The target was a pectinesterase from Rhynchospora, with the sequence: MGFRNTAGAENHQAVALRISGDFGAFYKCRFDGFQDTLYTHTGRQFFRDCTVSGTIDFIFGNSAVVFQNCVIICNRPLDNQQNTITAHGRTDPNMKTGVVFQNCQIVADKALEADKAKLPSYLGRPWKLYSRAVIMESSIGDYIHPEGWFPWNGDFALKTLYFAEYGNTGPGASTAGRVKWGTFHVITKADATQFTAGAFINANNWLASTGVPNYLGFKA

The starting design was an 89-residue minibinder: DDDDEIKAFALLNLPDLGVKVTVRLVPKSPDSDELDVHIKVNGKPQVARMDEDGRLEHTFPSLDGKKLITLRLEVDDDGDHVTVSLEVH

Backbone model:
Amino acid sequence: MGFRNTAGAENHQAVALRISGDFGAFYKCRFDGFQDTLYTHTGRQFFRDCTVSGTIDFIFGNSAVVFQNCVIICNRPLDNQQNTITAHGRTDPNMKTGVVFQNCQIVADKALEADKAKLPSYLGRPWKLYSRAVIMESSIGDYIHPEGWFPWNGDFALKTLYFAEYGNTGPGASTAGRVKWGTFHVITKADATQFTAGAFINANNWLASTGVPNYLGFKA
Amino acid sequence: DDDDEIKAFALLNLPDLGVKVTVRLVPKSPDSDELDVHIKVNGKPQVARMDEDGRLEHTFPSLDGKKLITLRLEVDDDGDHVTVSLEVH
Repeated sequence: MGFRNTAGAENHQAVALRISGDFGAFYKCRFDGFQDTLYTHTGRQFFRDCTVSGTIDFIFGNSAVVFQNCVIICNRPLDNQQNTITAHGRTDPNMKTGVVFQNCQIVADKALEADKAKLPSYLGRPWKLYSRAVIMESSIGDYIHPEGWFPWNGDFALKTLYFAEYGNTGPGASTAGRVKWGTFHVITKADATQFTAGAFINANNWLASTGVPNYLGFKA
Repeated sequence: DDDDEIKAFALLNLPDLGVKVTVRLVPKSPDSDELDVHIKVNGKPQVARMDEDGRLEHTFPSLDGKKLITLRLEVDDDGDHVTVSLEVH
């Protein structure tokens, strides 16, 4: 199973990497694809100073995963499509899984930048009933639709998902136009603490042996 | 070795194949643009080298020996990132 998908947007579901193991760690790695680029299926993973690119659901799975100081790049999808960065697969409210972006840069590639007015991009959509995604301390580009989040199908998961934003910056960071789902939250620092690398993936001791740069709390 | 700065790292835990792979790229010396590649499979160091184009291919068996795994590395054009791919046969 490879990390790179070179087939282009017309090949809809080509996974660059599927990770099912616990304690995955990645530093200065690049994951390029279109739909379904990075499948963090189960376990715990940490990504630092990585680059991930894609179009539809390109970071998906039911892991507990933290992306710290990463560049998240939306590529140009096909005409009449939209980008969805995350599609987290949490199925049960007692699962400790979710996808967290901390201090990431959320940007468009050159091709999407040219067409961003007609091809919308979203931070995520709920693949499974209790989907969980948190964007915190991150820079959000202007190409992210003001609603921020996209439904999967109808009202599926809209009463059970957990989507949250905290302390984000950039021209796309305003939450005034976000979806009106009761399960979307602008959270406090106190609530965001549970999603730090130390709290969410218990990163303390298992990252130390890797030599991967990290911080266990907030960036500042 | 006091200059243990890593340029890139991947730890891949592949339980269905019974392998844990670490890939660590480090400078050959503190000021060098040349990189050494350190690959371990289940803790065992592997013999593999980057070619002159910054590419590496290394094949090893799954734990039960029923599948072959090919690891491919490519340092990107700016030298700041590595692309890592795995193929299972």

The binder met the target largely through two strands. Strand 1 made backbone hydrogen bonds with target Gly21, Ala25 and Tyr27, and strand 6 with target Gly2, Phe3, Lys28 and Arg30. All structures and binding changes described here were computed rather than measured. Each mutant was compared with its parent, the best design up to that point, and carried two mutations in the binder, so the contribution of either could only be inferred.

The mutant combining isoleucine 6 to leucine and glutamate 74 to lysine was predicted to gain affinity. Leu6, in a loop, lay against target Tyr27 and Gly211 just as isoleucine had. On strand 5, the charge reversal removed a salt bridge to target Arg4. These contacts did not explain the gain. Both mutations were carried forward.

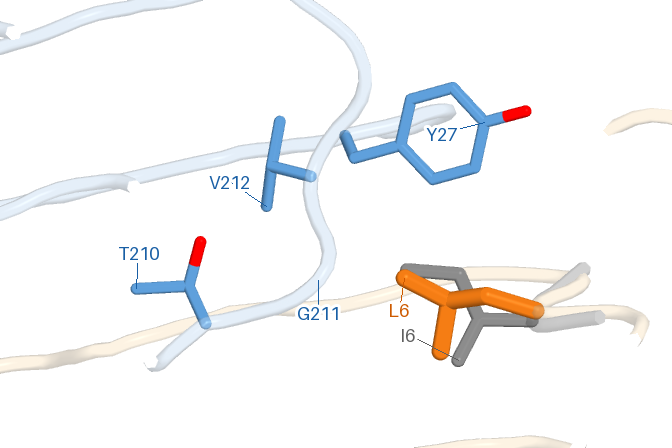
Isoleucine 6 to leucine, with the old side chain in gray, the new in orange, and target Tyr27, Thr210, Gly211 and Val212 in blue. In every panel, a dashed line is a polar contact in that particular model; a bond that most other predictions lack is treated as absent in the text.

With valine 23 to tyrosine and histidine 81 to tyrosine, modelled binding was weaker than the parent's. Tyr81, on strand 6, kept target Lys28 and found a hydrogen bond to Thr51, but gave up histidine's contacts with target Cys29, Arg30 and the Asp49 backbone. On strand 2, Tyr23 left target Met1 and only grazed Cys29. The larger rings may have fitted less well, and the parent was retained.

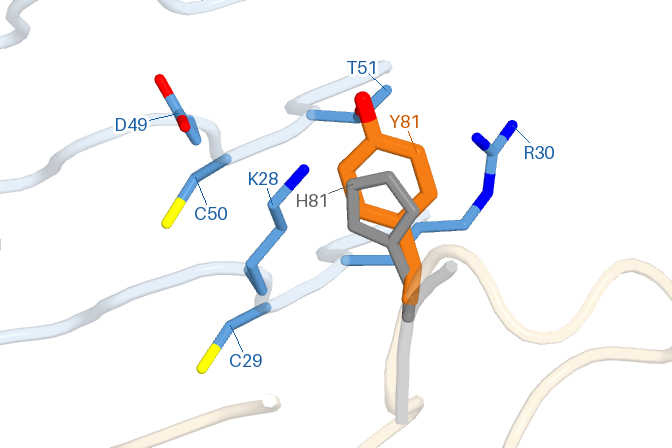
Histidine 81 to tyrosine, beside target Lys28 to Arg30 and Asp49 to Thr51.

Given phenylalanine 9 to aspartate and valine 23 to glutamate, the model expected greatly diminished binding. Phe9, on strand 1, had rested on target Ala25, Thr210 and Val212, and Val23 on target Met1. The mutant could not be placed reliably and was dropped. Carboxylates, which are costly to strip of water, were probably poor partners for these largely nonpolar surfaces.

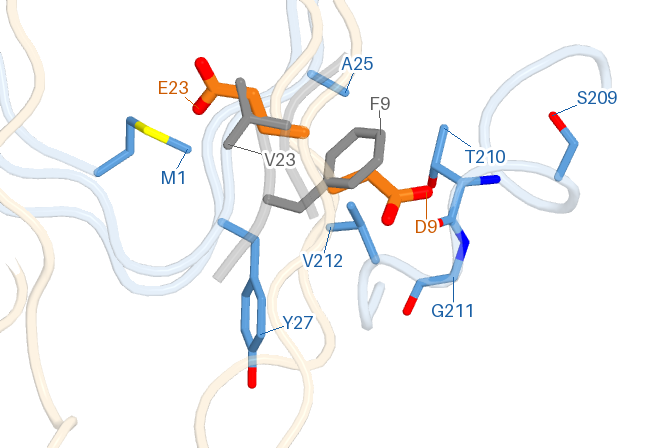
Phenylalanine 9 to aspartate and valine 23 to glutamate, laid onto the parent's pose near target Met1, Ala25, Tyr27, Thr210 and Val212.

Leucine 12 to methionine with leucine 86 to methionine was predicted to raise affinity. On strand 1, Met12 kept target Phe3 and Phe26 while exchanging Leu17 for Met1. On strand 6, Met86 reached target Phe3, where the parent's leucine had lacked a lasting partner. Flexible and nonpolar, methionine may have adapted well to this hydrophobic patch. The mutant became the parent.

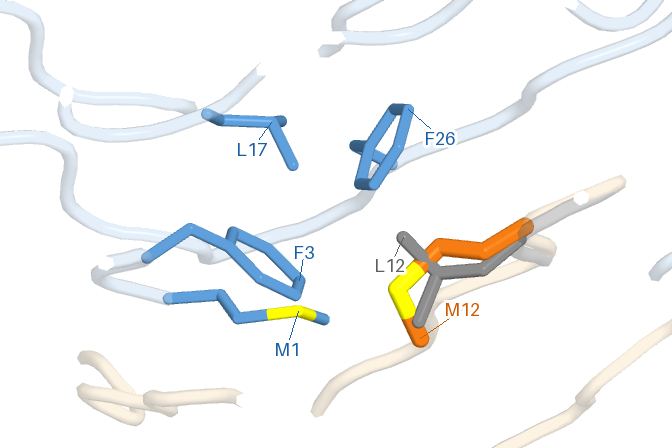
Leucine 12 to methionine, among target Met1, Phe3, Leu17 and Phe26.

The mutant with lysine 7 to glutamate and alanine 8 to tryptophan was computed to bind far less strongly than the parent. Both original residues, on strand 1, had only brushed target Tyr27 and Lys28. No trustworthy pose emerged, so crowding of the paired strands by tryptophan remained a conjecture. Neither mutation was kept.

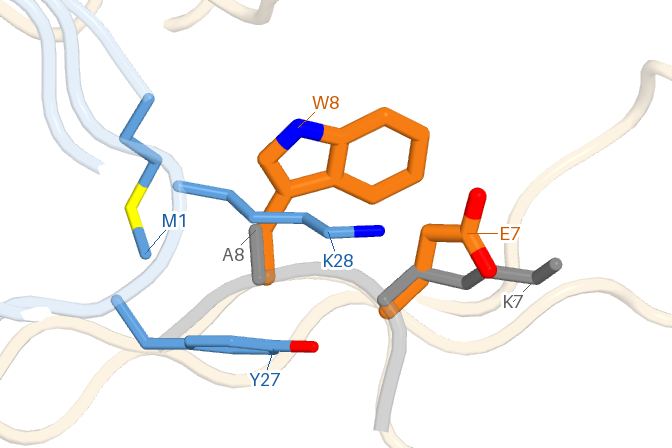
Lysine 7 to glutamate and alanine 8 to tryptophan, near target Met1, Tyr27 and Lys28.

For proline 15 to glutamate and threonine 83 to isoleucine, the model expected improved binding. Glu15, in the loop after strand 1, stayed against target Gly21 and added a backbone hydrogen bond with Ser20, plausibly because removing proline freed the main chain and supplied an amide hydrogen. Ile83, on strand 6, settled against target Arg30, which threonine had merely skimmed, and binder Met12 regained target Leu17. Both mutations were adopted.

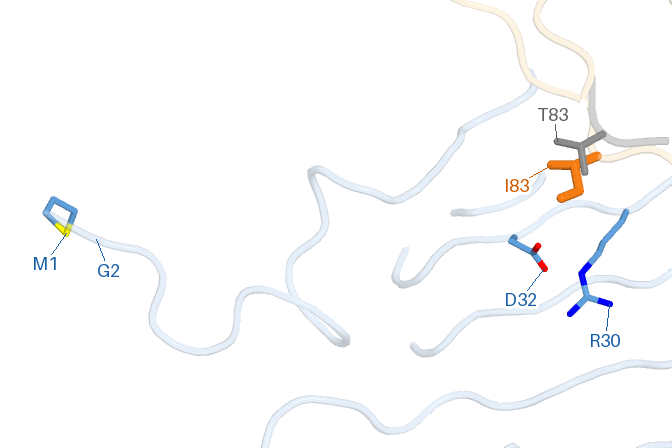
Threonine 83 to isoleucine, with target Met1, Gly2, Arg30 and Asp32.

Alanine 8 to serine with aspartate 80 to tryptophan was predicted to lower affinity. Ser8 hydrogen-bonded to the backbone of target Tyr27 and Lys28, but Trp80, on strand 6, forfeited a salt bridge to that lysine. Binder Met12 also lost target Leu17, and binder Glu15 its bond to target Ser20. The losses apparently outweighed some added packing along strand 1, and the parent stood.

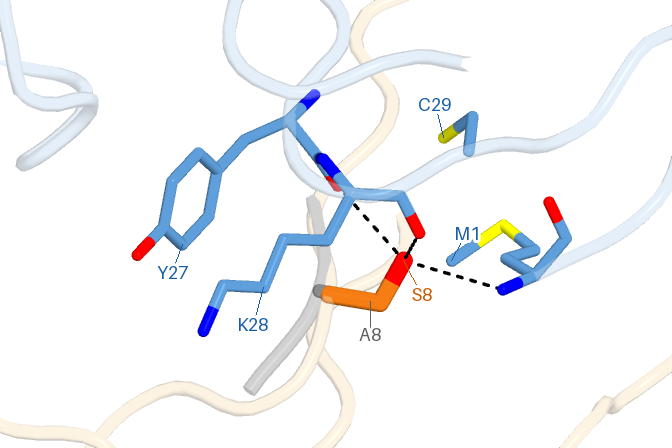
Alanine 8 to serine, beside target Met1, Tyr27, Lys28 and Cys29.

With phenylalanine 9 to glutamine and aspartate 76 to glutamine, computed binding fell far below the parent's. Asp76, on strand 5, had scarcely reached target Arg30, so the likelier cause was the exchange of a well-packed ring for a polar amide. The mutant had no dependable pose to confirm this and was set aside.

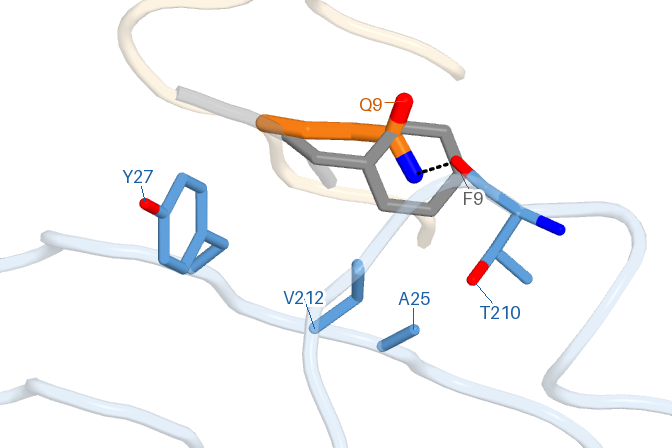
Phenylalanine 9 to glutamine, with target Ala25, Tyr27, Thr210 and Val212.

Given leucine 6 to glutamate and methionine 86 to isoleucine, the model expected sharply reduced binding. Glu6 only grazed target Tyr27, perhaps because a charged group suited the aromatic surface less than leucine had. Ile86 made firmer contact with target Leu17, but binder Met12 lost that residue, and the bond from binder Glu15 to target Ser20 disappeared. The parent was kept.

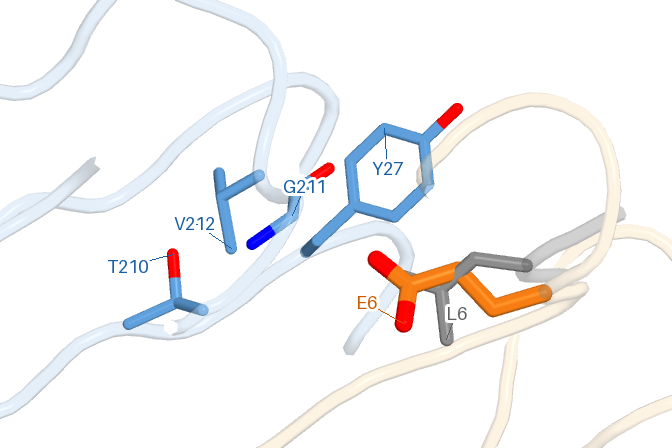
Leucine 6 to glutamate, near target Tyr27, Thr210, Gly211 and Val212.

The mutant carrying phenylalanine 9 to leucine and methionine 12 to aspartate was predicted to suffer a large loss of affinity. It shrank one nonpolar side chain of strand 1 and put a charge where methionine had covered target Leu17 and Phe26. Either could have been responsible, and its position on the target was uncertain. It went no further.

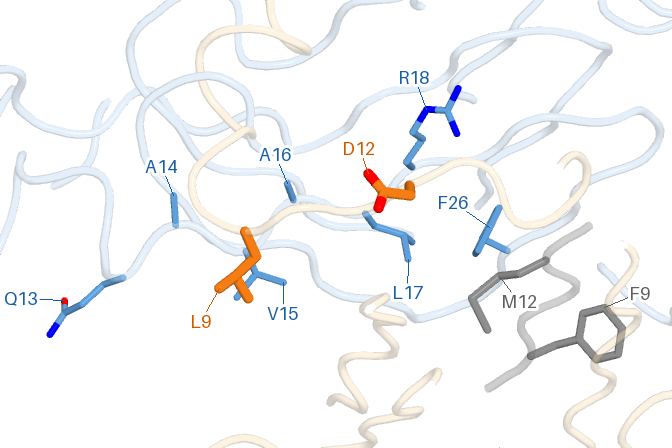
Phenylalanine 9 to leucine and methionine 12 to aspartate, laid onto the parent's pose, with target Gln13 to Arg18 and Phe26.

Alanine 8 to serine with leucine 11 to lysine gave weaker modelled binding than the parent. Lys11 preserved the backbone bond to target Ala25, and Ser8 again bonded to the target's main chain. Farther along, however, binder Met12, Asn13 and Glu15 lost interactions with target Leu17, Asp22 and Ser20, respectively. In both mutants containing it, serine may have gained local bonds at the expense of the strand's far end. The pair was discarded.

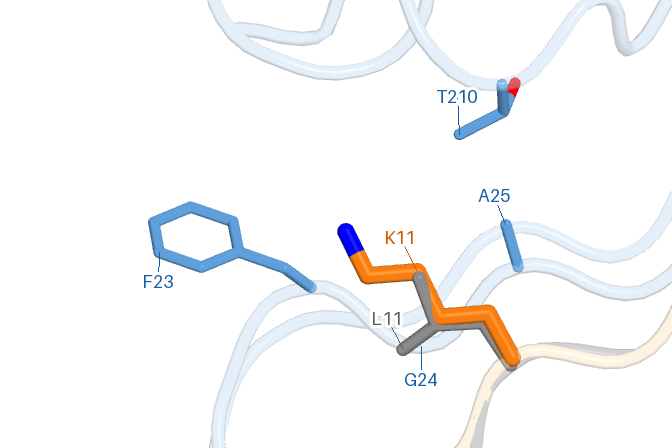
Leucine 11 to lysine, beside target Phe23, Gly24, Ala25 and Thr210.

For aspartate 3 to leucine and histidine 81 to tryptophan, the model expected much poorer binding. Leu3, in the opening loop, picked up target Pro213. Trp81, however, held none of histidine's contacts with target Lys28, Cys29, Asp49 and Cys50, suggesting that the indole was too large for the site. The parent was unchanged.

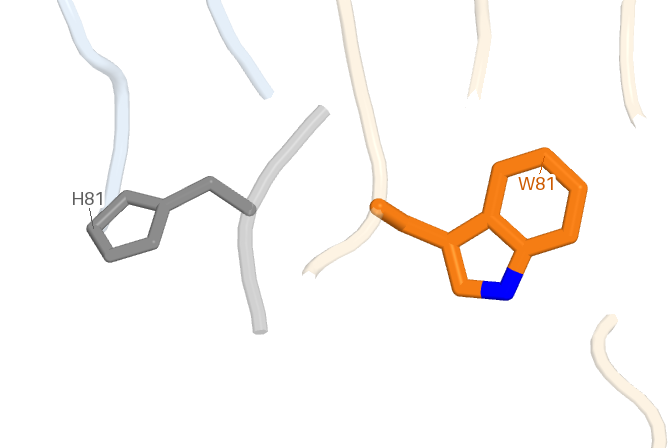
Histidine 81 to tryptophan, with the parent laid onto the new pose and no target residue near enough to draw.

Glutamate 15 to tyrosine with isoleucine 83 to aspartate was predicted to cost affinity. Tyr15 lost the backbone bond to target Ser20, while Asp83 left target Arg30 for a salt bridge with Arg4. Packing elsewhere shifted toward target Met1 and Phe3 and away from Leu17. The new charge pair seemingly did not compensate, and neither mutation was retained.

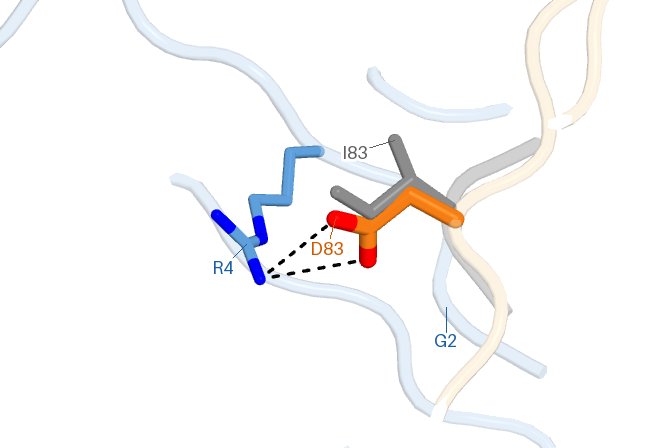
Isoleucine 83 to aspartate, with the parent laid onto the new pose beside target Gly2 and Arg4.

The mutant with histidine 81 to leucine and serine 85 to arginine was computed to bind more strongly than the parent. Leu81 lay against target Cys29 and made backbone bonds with Lys28 and Arg30. Binder Val82 gained packing with target Arg30, and binder Ile83 gained a backbone bond to that arginine and contact with target Phe31. Arg85 lightly touched target Ala14 to Ala16, where serine had found no partner. Although binder Asn13 slipped off target Gly21, closer pairing of strand 6 offered a plausible explanation. This became the parent.

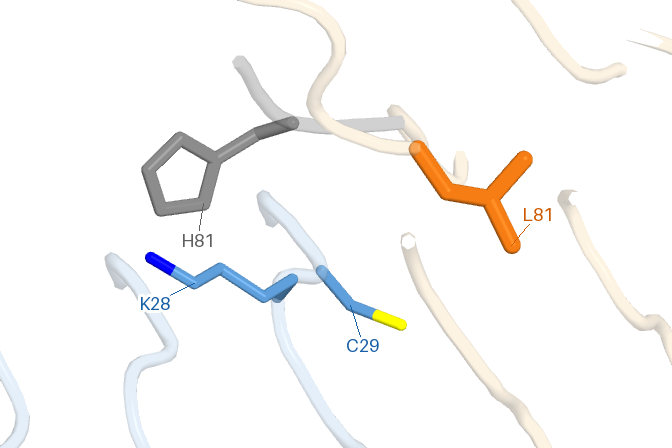
Histidine 81 to leucine, with the parent laid onto the new pose beside target Lys28 and Cys29.

Given leucine 11 to isoleucine and aspartate 16 to serine, the model expected diminished binding. Ile11 added packing against target Ala25 and Thr210, and binder Phe9 and Ile83 also broadened their contacts. In the loop, however, Ser16 surrendered a salt bridge to target Arg18 and contact with Ser20, which may have mattered more. The mutant was rejected.

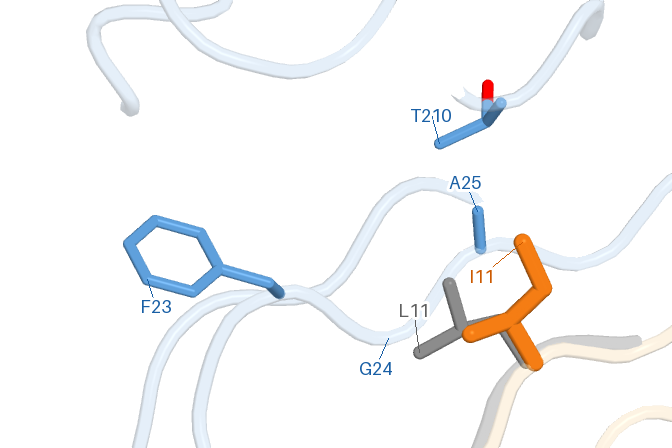
Leucine 11 to isoleucine, beside target Phe23, Gly24, Ala25 and Thr210.

Phenylalanine 9 to leucine with leucine 81 to tryptophan was predicted to lower affinity steeply. Leu9 kept target Ala25 and the backbone bond with Tyr27 but no longer reached Thr210 or Val212. Trp81 lost the pairing with target Lys28 and Arg30 and lay against Met1 instead. Both binding strands thus appeared compromised, and the parent remained.

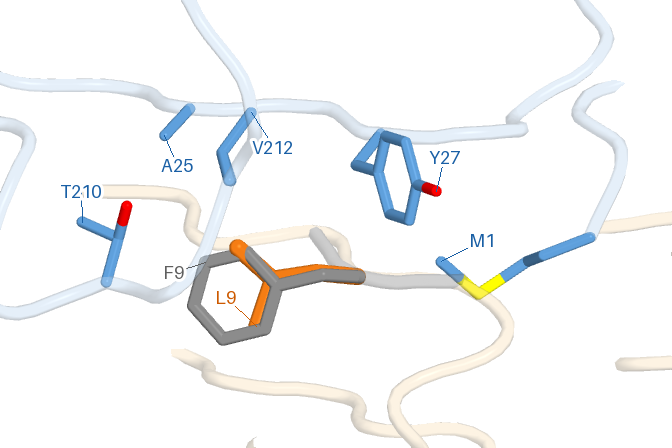
Phenylalanine 9 to leucine, among target Met1, Ala25, Tyr27, Thr210 and Val212.

With glutamate 15 to leucine and arginine 24 to methionine, modelled binding was weaker than the parent's. Leu15 still touched target Gly21 but lost the hydrogen bonds to Ser20 and Asp22, which a new backbone bond from binder Asn13 to target Gly21 apparently did not offset. Met24, on strand 2, lost only a glancing contact with target Thr210. Neither was carried forward.

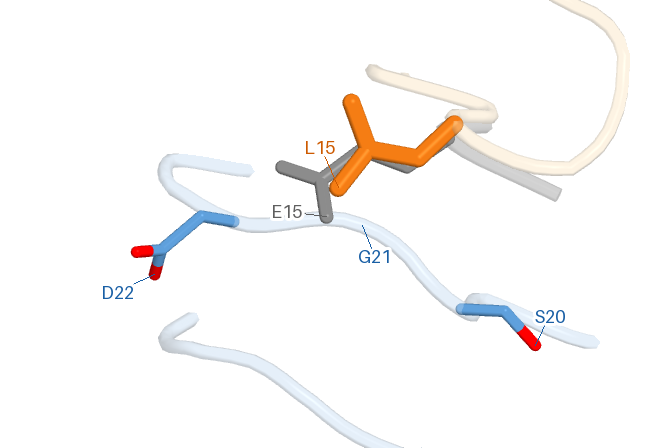
Glutamate 15 to leucine, next to target Ser20, Gly21 and Asp22.

For asparagine 13 to lysine and arginine 85 to leucine, the model expected greatly weakened binding. Lys13 leaned on target Asp22 and took over the backbone bond to target Ser20 from binder Glu15. Leu85 hardly met target Phe3 and Leu17, while binder Ile83 lost its bond to target Arg30 and its contact with Phe31. Loosening of strand 6 may have contributed, and the parent was kept.

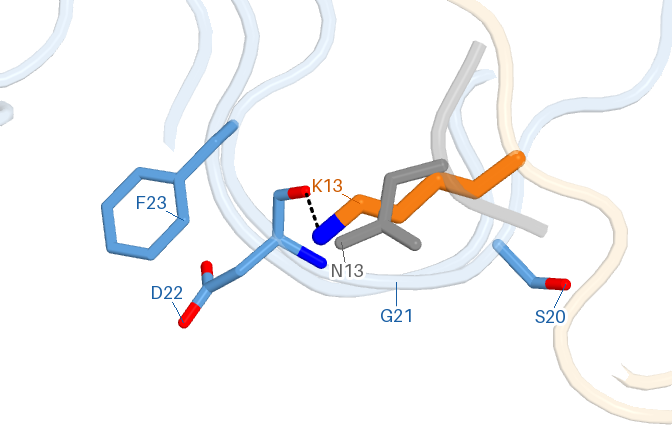
Asparagine 13 to lysine, alongside target Ser20 to Phe23.

The best design was therefore the one completed by Leu81 and Arg85, which also carried Leu6, Met12, Glu15, Lys74, Ile83 and Met86. It had a confidently modelled interface and was predicted to bind far better than the starting design. Its sequence was: DDDDELKAFALMNLEDLGVKVTVRLVPKSPDSDELDVHIKVNGKPQVARMDEDGRLEHTFPSLDGKKLITLRLKVDDDGDLVIVRMEVH

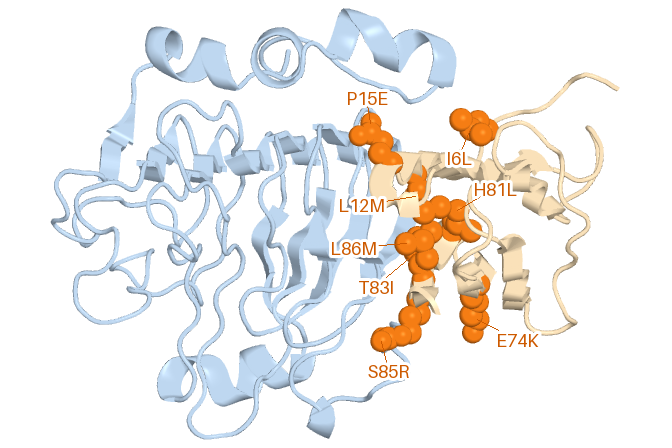
The whole final complex, with the target in pale blue, the binder in pale orange and the side chains that differ from the start as orange spheres.

The predictions favored a binder that paired two strands with the target's backbone and supported them with fitted nonpolar side chains. In and just before strand 1, this meant leucine at 6 against target Tyr27, a small alanine at 8, phenylalanine at 9 across target Ala25, Thr210 and Val212, and methionine at 12 on target Leu17 and Phe26. On strand 6, it meant leucine at 81, isoleucine at 83 and methionine at 86, together covering target Cys29, Phe31 and Leu17. In the loop after strand 1, the model preferred glutamate at 15, bonded through its backbone to target Ser20, and aspartate at 16 opposite target Arg18.

Although no mutation was tested alone, the predictions argued against replacing binder Phe9 with a smaller or polar residue, and against acidic side chains at 6, 12 or 83, large aromatics at 81, serine or tryptophan at 8, and leucine or tyrosine at 15. New contacts generally failed to improve predicted binding when they came at the cost of established backbone pairing.